Engineer: The target is a pyridoxamine 5'-phosphate oxidase family protein from Sporomusaceae: MTVLDPEIVEAVNQFGKIGILATADAKGQPNEAYFGTAGILPDGSFSVALGDSRTLKNLQENPKAAYLVLGEAPVTFATTGWRLYLRVRAIQKDGELLASIREKVAEKAGAAAAAQLQAAVLLDVTEVRTLIDGTV

The starting nanobody, numbered sequentially like the target, is: QVQLVESGGGLVQAGGSLRLSCAASGFTDIIYYEAWYRQAPGKEREWVAAIYIVGGPTKYADSVKGRFTISRDNAKNTVYLQMNSLKPEDTAVYYCYVYTGDKYWGQGTQVTVSA

This is the structural model for those sequences.
Amino acid sequence: MTVLDPEIVEAVNQFGKIGILATADAKGQPNEAYFGTAGILPDGSFSVALGDSRTLKNLQENPKAAYLVLGEAPVTFATTGWRLYLRVRAIQKDGELLASIREKVAEKAGAAAAAQLQAAVLLDVTEVRTLIDGTV
Amino acid sequence: QVQLVESGGGLVQAGGSLRLSCAASGFTDIIYYEAWYRQAPGKEREWVAAIYIVGGPTKYADSVKGRFTISRDNAKNTVYLQMNSLKPEDTAVYYCYVYTGDKYWGQGTQVTVSA
């Protein structure tokens, strides 16, 4: 289990955060999409719920992903943020995690939005870097 | 009702030790971690240490690493901060903190380290 600083966990879990998930297909074609509902679970794993999408297809083909989260807006040179490097642990097309996320989305965004969620993806955090990091 | 009750603050000379305690009660959601934060006069509140409930790993701010130890008594739902080799710059109000997805703060306990 990668141990995250509390600041990072809370930035990922904050309502209204700017969070971007980067994925790629088996041939390396990248994709990016906004995922404001992604979260860190109590065991330190990363979760996201997805509909039928290029993001979901990519994660089925290529387990590597990255999540960029900003701790504030508007963005300045002083903005804190992180890049979480991820590896798929499980893709669950039913079960308690997906049901729980659907329930929360139905409450906040309505039944139609919740119905579009087709999978819950669990990912391990393999590396964390700051928003701006000039090293390789 | 969620309650966090801190104790153990006080006045101590540089090089001394204190042990802070925080008794937690009333939580119905799964706790991610418990932590200590501190706020010195005129400064922003800063994170000091955390203990994760799943597996028990601990993390520390660089400024306290090697001097402070966070621990938890699961039976008592109490988290401790053992503060050794105290310095005047450790002077602050120390806050107990619990994260469940929601944020819960104690009232704070004053720690004063004299030269």

Analyst: Every structure and outcome here is a model's prediction, untested by experiment.

Engineer: The first candidate changes the nanobody's lysine 59 to glycine. In CDR2, the lysine lies against the target's Val3, Leu4 and Asp5, forming a salt bridge with the aspartate. Rate this edit as positive, negative, or null for affinity.

Analyst: Strongly negative, most likely. The model cannot place this variant reliably on the target. Glycine offers neither a positive charge for Asp5 nor a chain to cover Val3, which probably explains the loss. Lys59 stays.

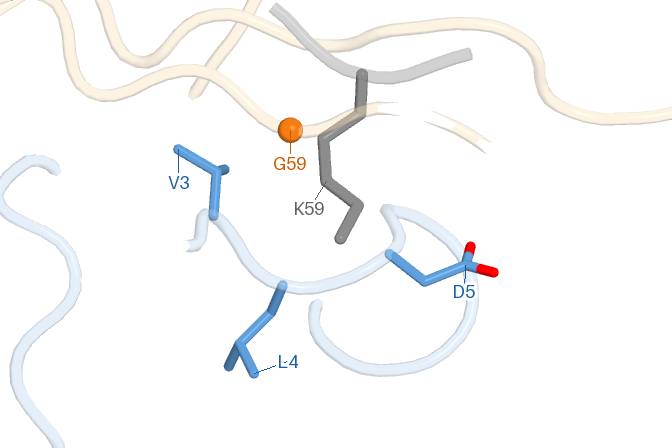
Lysine 59 to glycine beside the target's Val3, Leu4 and Asp5, with the old side chain gray, the new residue orange and target residues blue. Here and below, any dashes link polar atoms that lie close in one sampled model; the text counts only contacts that most of the models share.

Engineer: In CDR1, take isoleucine 30 to glutamate and tyrosine 32 to valine. Both rest on the target's Pro42, and the tyrosine also touches Leu41 and hydrogen-bonds to the Ile40 backbone. Summarise the binding consequence.

Analyst: Enhanced binding is predicted, making this the current lead. Glu30 still meets Pro42, while Val32 only grazes the target's Val9, Asn13 and Ile40 through Pro42. The nanobody's Tyr52 gains contact with the target's Val9, Pro42 and Gly44, though its Tyr99 loses a hydrogen bond to Asn13. A smaller residue 32 may let CDR2 settle closer, but this pair cannot tell us which edit helps.

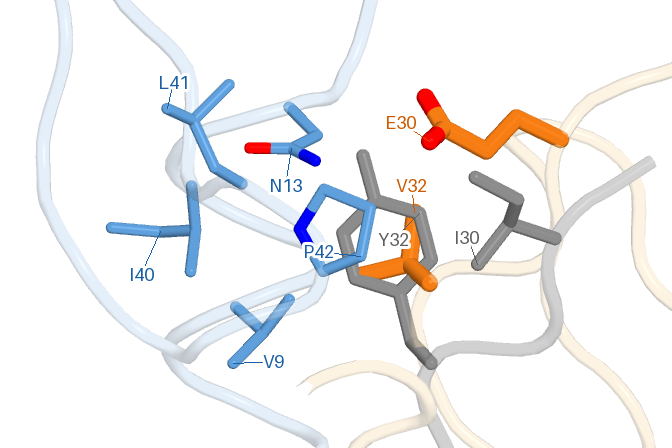
Tyrosine 32 to valine and isoleucine 30 to glutamate, with the target's Val9, Asn13, Ile40, Leu41 and Pro42.

Engineer: Now isoleucine 53 to tryptophan with lysine 59 to tyrosine, both in CDR2. Ile53 touches the target's Pro42 and shares a backbone hydrogen bond with it, while Lys59 now bonds to the Val3 backbone as well as Asp5. Does the pair improve binding, or is it a liability?

Analyst: It's a serious predicted liability, leaving no dependable model of the complex. Tyrosine cannot form the salt bridge, and tryptophan may crowd Pro42. Either could be responsible, and neither is kept.

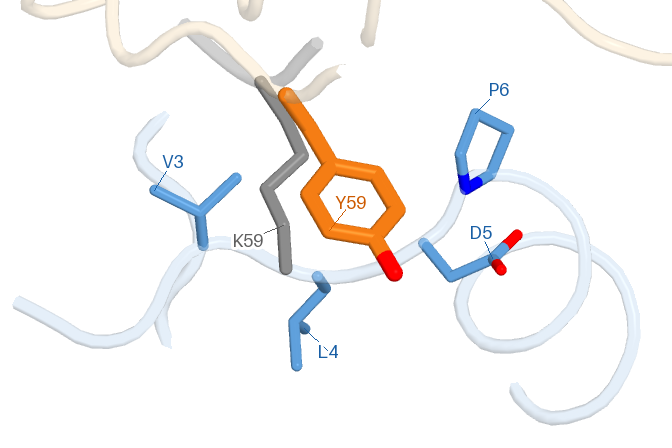
Lysine 59 to tyrosine, with the target's Val3, Leu4, Asp5 and Pro6.

Engineer: How would you rate tyrosine 33 to phenylalanine for affinity? This CDR1 ring sits on Pro6 and Val9 of the target's helix and hydrogen-bonds to Glu10.

Analyst: Positive in the predictions, so Phe33 joins the current lead. The ring keeps Pro6 and Val9 but gives up the hydrogen bond. Elsewhere, the nanobody's Tyr52 reaches the target's Asp43, and its Tyr99 reaches Val9. Perhaps the hydroxyl costs more to remove from water than its bond repays.

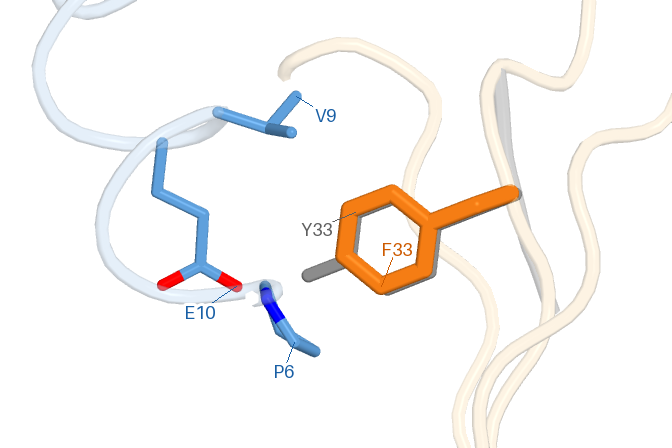
Tyrosine 33 to phenylalanine, with the target's Pro6, Val9 and Glu10.

Engineer: Take phenylalanine 33 back to tyrosine, together with isoleucine 53 to leucine. The ring covers the target's Pro6 and Val9, and the isoleucine leans on Pro42. What is the consequence for binding?

Analyst: Greatly reduced binding is expected, so the current lead stands. Tyr33 regains its bond to the target's Glu10. Leu53 keeps the backbone bond to Pro42 but no longer nestles against it, and the nanobody's Tyr52 loses Asp43. The previous comparison already counts against tyrosine, and leucine's different branching may add to the cost.

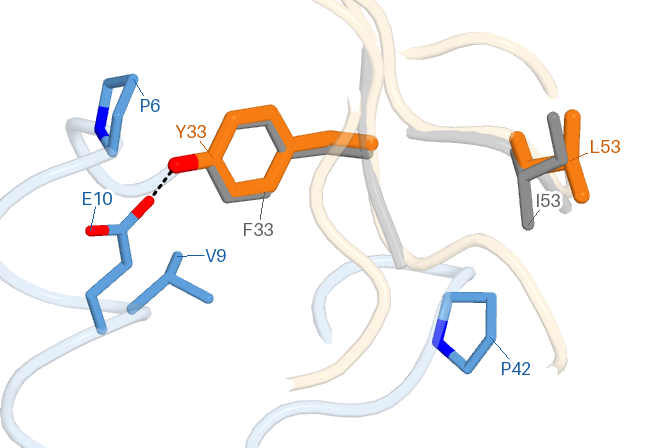
Phenylalanine 33 to tyrosine and isoleucine 53 to leucine, with the target's Pro6, Val9, Glu10 and Pro42.

Engineer: Does phenylalanine 33 to histidine, over that same Pro6 and Val9 patch of the target, help or hurt?

Analyst: It's predicted to hurt badly, and the binding position becomes uncertain. Histidine is aromatic but smaller and more polar. Together with the tyrosine result, that suggests this patch prefers a purely hydrophobic ring. Phe33 remains.

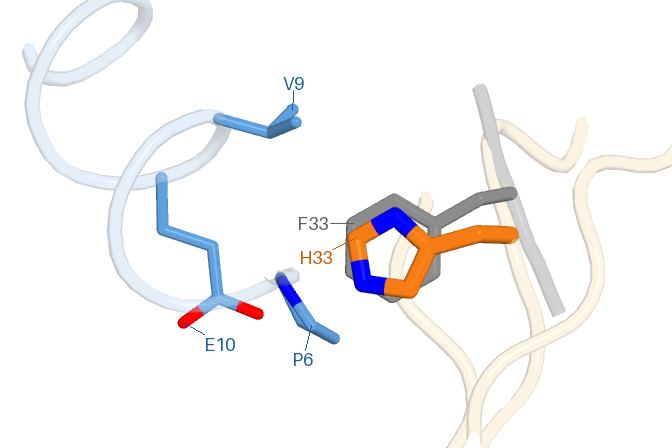
Phenylalanine 33 to histidine, with the target's Pro6, Val9 and Glu10.

Engineer: In CDR3, Tyr99 lies along the target's Val9, Glu10 and Asn13. Rate tyrosine 99 to lysine for affinity.

Analyst: Very negative, most likely, with no convincing docked arrangement, so it is dropped. Lysine might seem a good partner for Glu10, but the nanobody's Lys103 already pairs with that residue in the starting design. A flexible charged chain probably cannot replace a broad ring against the helix.

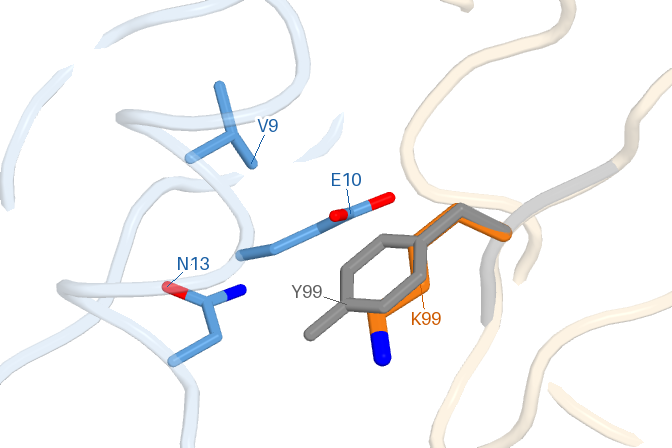
Tyrosine 99 to lysine, laid onto the earlier design's pose, with the target's Val9, Glu10 and Asn13.

Engineer: This candidate combines valine 54 to aspartate with lysine 59 to asparagine. In CDR2, Val54 touches the target's Pro42 and Asp43 and makes a backbone bond to Pro42. Lys59 holds Val3 and Asp5. Summarise the effect on binding.

Analyst: Much weaker binding is predicted, and both edits are set aside. Asp54 keeps valine's contacts and Asn59 still holds Val3, but the salt bridge to Asp5 becomes an ordinary hydrogen bond. The nanobody's Tyr52 also loses Asp43. Adding a negative charge and removing a positive one could each be costly beside these target aspartates.

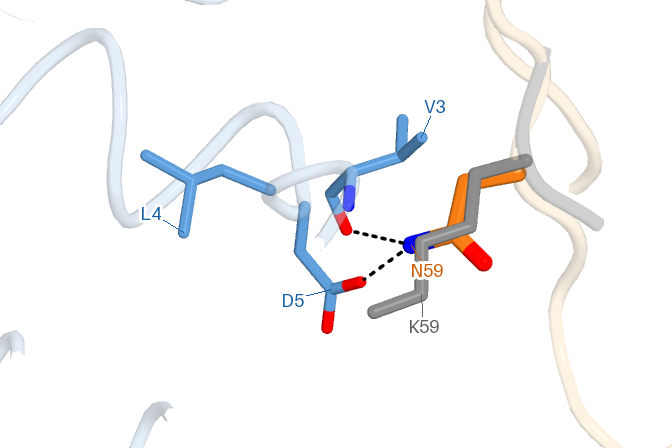
Lysine 59 to asparagine, with the target's Val3, Leu4 and Asp5.

Engineer: Consider tyrosine 52 to valine plus proline 57 to alanine, again in CDR2. Tyr52 spans the target's Val3, Val9, Pro42, Asp43 and Gly44 and hydrogen-bonds to the Leu4 backbone. Pro57 touches Val3. Improvement or liability?

Analyst: A major liability by prediction, as the model settles on no trustworthy complex. Valine is probably too short to span those residues, and alanine may loosen the loop. Their shares of the loss cannot be separated, and the current lead is unchanged.

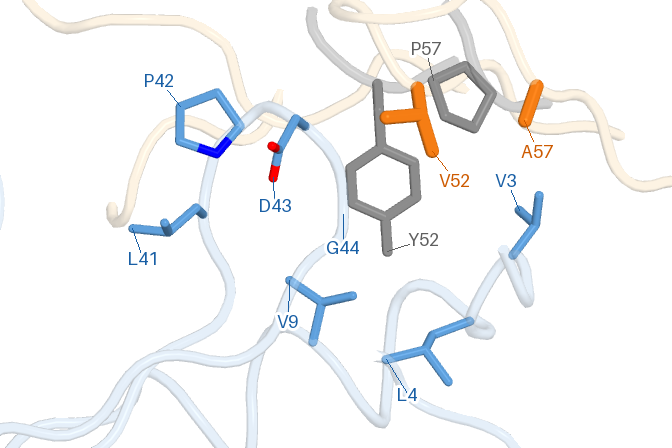
Tyrosine 52 to valine and proline 57 to alanine, with the target's Val3, Leu4, Val9 and Leu41 through Gly44.

Engineer: Val32 just brushes the target's Val9, Asn13 and Ile40 through Pro42. Rate valine 32 to tyrosine, the starting residue.

Analyst: Strongly negative in the model, so valine stays. Tyr32 rests on the target's Leu41 and Pro42, and the nanobody's Lys59 and Tyr97 gain contact with Asp5 and Glu10, respectively. However, its Tyr52 loses Pro42, Asp43 and Gly44. The bulky ring seems to hold CDR2 away from that stretch, suggesting that valine contributes to the earlier paired gain.

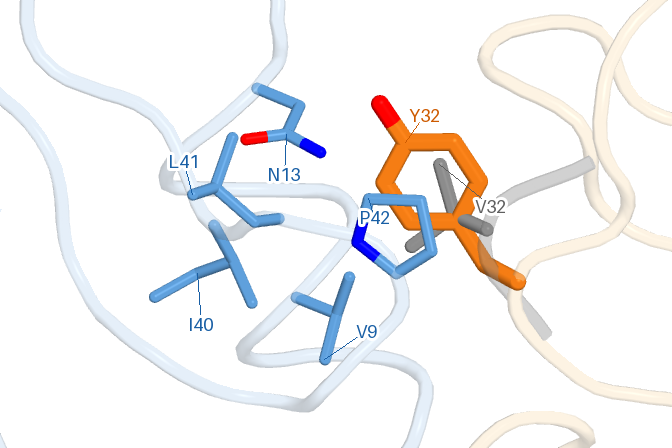
Valine 32 to tyrosine, with the target's Val9, Asn13, Ile40, Leu41 and Pro42.

Engineer: What does isoleucine 53 to valine do to binding? The isoleucine meets the target's Pro42 through both packing and a backbone bond.

Analyst: Essentially unaltered binding is predicted, so the current lead keeps Ile53. Val53 makes only faint contact with Pro42, which suggests that isoleucine's extra carbon matters little. Both residues branch next to the backbone and may support a similar loop shape.

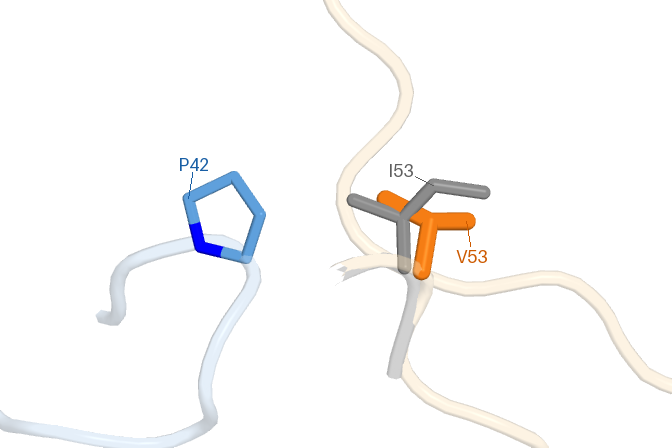
Isoleucine 53 to valine, with the target's Pro42.

Engineer: Is valine 32 to glycine a benefit or a liability, given valine's light contact with the target's Val9, Asn13 and Ile40 through Pro42?

Analyst: It's expected to be a severe liability, with no reliable placement, and is not carried forward. Even a lightly touching side chain can fill space and steady a loop. Glycine may leave a gap or make CDR1 too flexible.

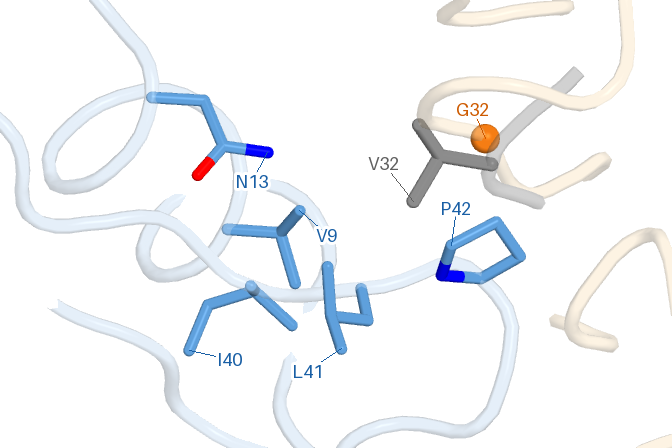
Valine 32 to glycine, with the target's Val9, Asn13, Ile40, Leu41 and Pro42.

Engineer: Rate tyrosine 52 to arginine. The ring bridges the target's Val3 and Val9 to Pro42, Asp43 and Gly44, with a hydrogen bond to Leu4.

Analyst: Heavily negative, most likely, and the model is unsure how the proteins would meet. Despite the nearby Asp43, this site is largely nonpolar, so burying a charge in place of a ring is probably expensive. The edit is discarded.

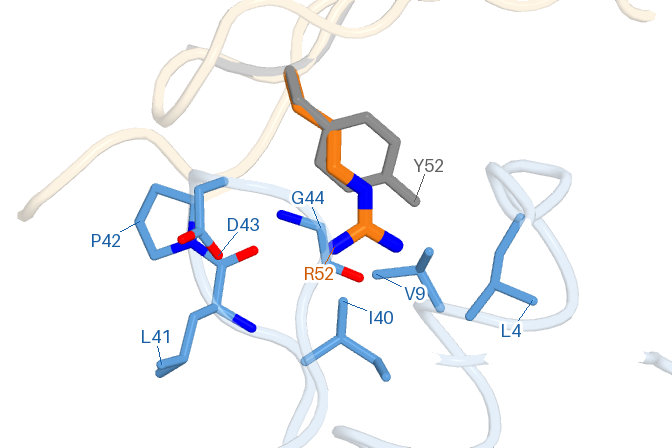
Tyrosine 52 to arginine, laid onto the earlier design's pose, with the target's Leu4, Val9 and Ile40 through Gly44.

Engineer: At the same site, where the tyrosine bonds to the target's Leu4 backbone, summarise the consequence of tyrosine 52 to phenylalanine.

Analyst: Stronger binding is predicted, and this becomes the current lead. Phe52 loses the hydrogen bond but retains the target's Val3, Val9, Pro42, Asp43 and Gly44. No new contact explains the gain. As at position 33, the ring may do the useful work while the hydroxyl is costly to bury.

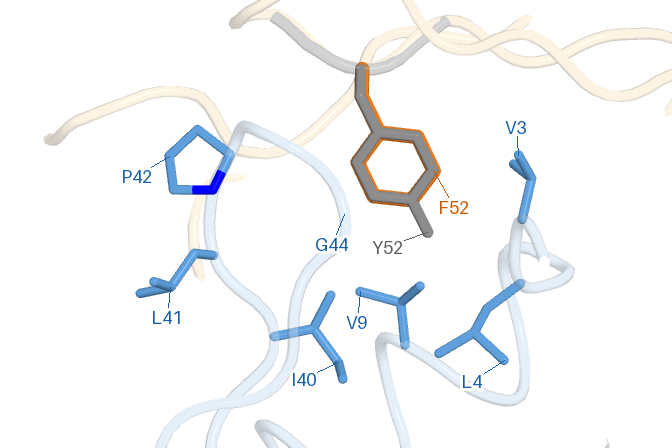
Tyrosine 52 to phenylalanine, with the target's Val3, Leu4, Val9, Ile40, Leu41, Pro42 and Gly44.

Engineer: Does valine 54 to tryptophan improve binding or harm it? Valine touches the target's Pro42 and Asp43, with a backbone bond to the proline.

Analyst: It harms predicted binding considerably, so Val54 is retained. Trp54 keeps the same partners and the backbone bond, so the contacts don't explain the drop. The large ring might strain the loop.

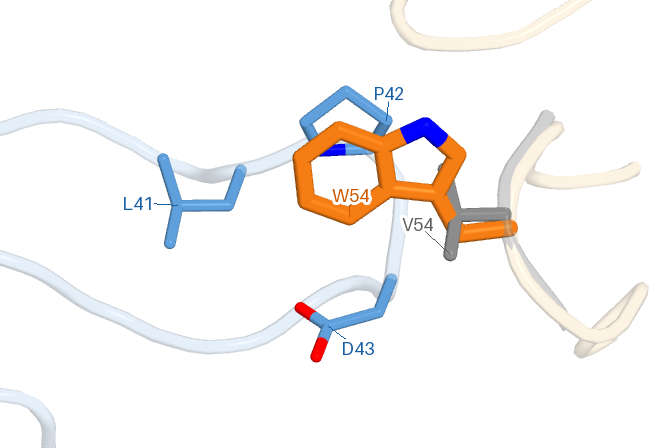
Valine 54 to tryptophan, with the target's Leu41, Pro42 and Asp43.

Engineer: Rate valine 32 to glutamine, where valine skims the target's Val9, Asn13 and Ile40 through Pro42.

Analyst: Sharply negative, most likely, with no well-defined complex, so valine remains. Glutamine is longer and polar. Alongside tyrosine and glycine, it suggests that this space suits a compact hydrophobic side chain.

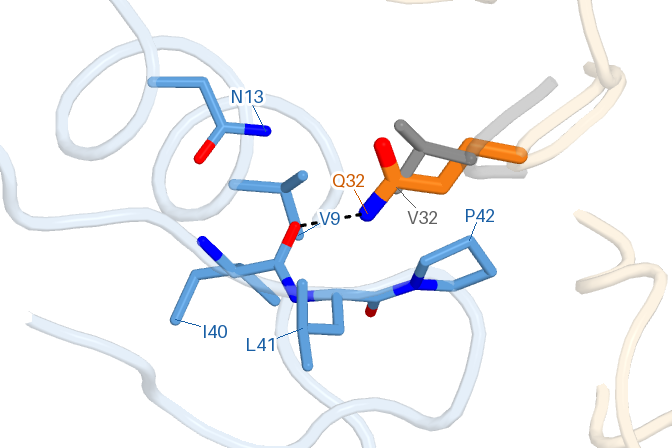
Valine 32 to glutamine, with the target's Val9, Asn13, Ile40, Leu41 and Pro42.

Engineer: Which design is best overall?

Analyst: The one carrying isoleucine 30 to glutamate, tyrosine 32 to valine, and tyrosines 33 and 52 to phenylalanine. It is predicted to bind far better than the start, with a confidently modelled interface.

Its sequence is: QVQLVESGGGLVQAGGSLRLSCAASGFTDEIVFEAWYRQAPGKEREWVAAIFIVGGPTKYADSVKGRFTISRDNAKNTVYLQMNSLKPEDTAVYYCYVYTGDKYWGQGTQVTVSA

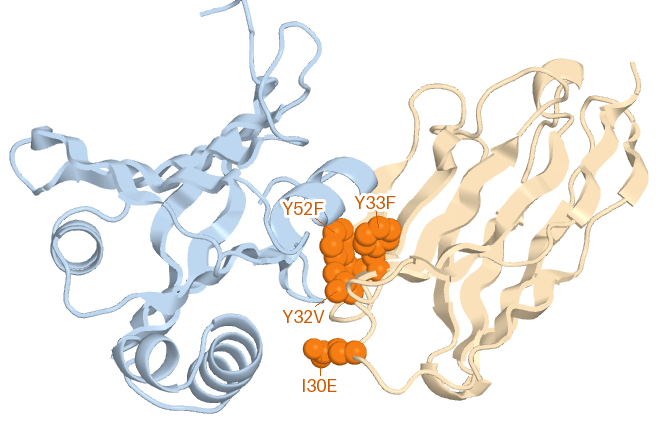
The whole final complex, with the target pale blue, the nanobody pale orange and side chains that differ from the start as orange spheres.

Engineer: So what does this target want from a binder?

Analyst: The predictions favor aromatic rings against its nonpolar surface. The nanobody's Phe33 covers the target's Pro6 and Val9, Phe52 bridges Val3 and Val9 to Pro42 through Gly44, and Tyr99 lies along Val9, Glu10 and Asn13. At binder positions 33 and 52, phenylalanine beats tyrosine despite sacrificing a hydrogen bond.

They also favor compact hydrophobic residues near the target's Pro42: valine at binder positions 32 and 54, and isoleucine or valine at 53. Lys59 supplies a positive charge for the target's Asp5. The nanobody's Tyr97 and Lys103 hold Glu10, and its framework Trp47 meets Asp5 and Pro6, but these are never varied, and Glu30 is never assessed alone.

The predictions argue against replacing the rings with charged or more polar side chains, making position 32 much larger or smaller, adding bulk at 54, or removing Lys59.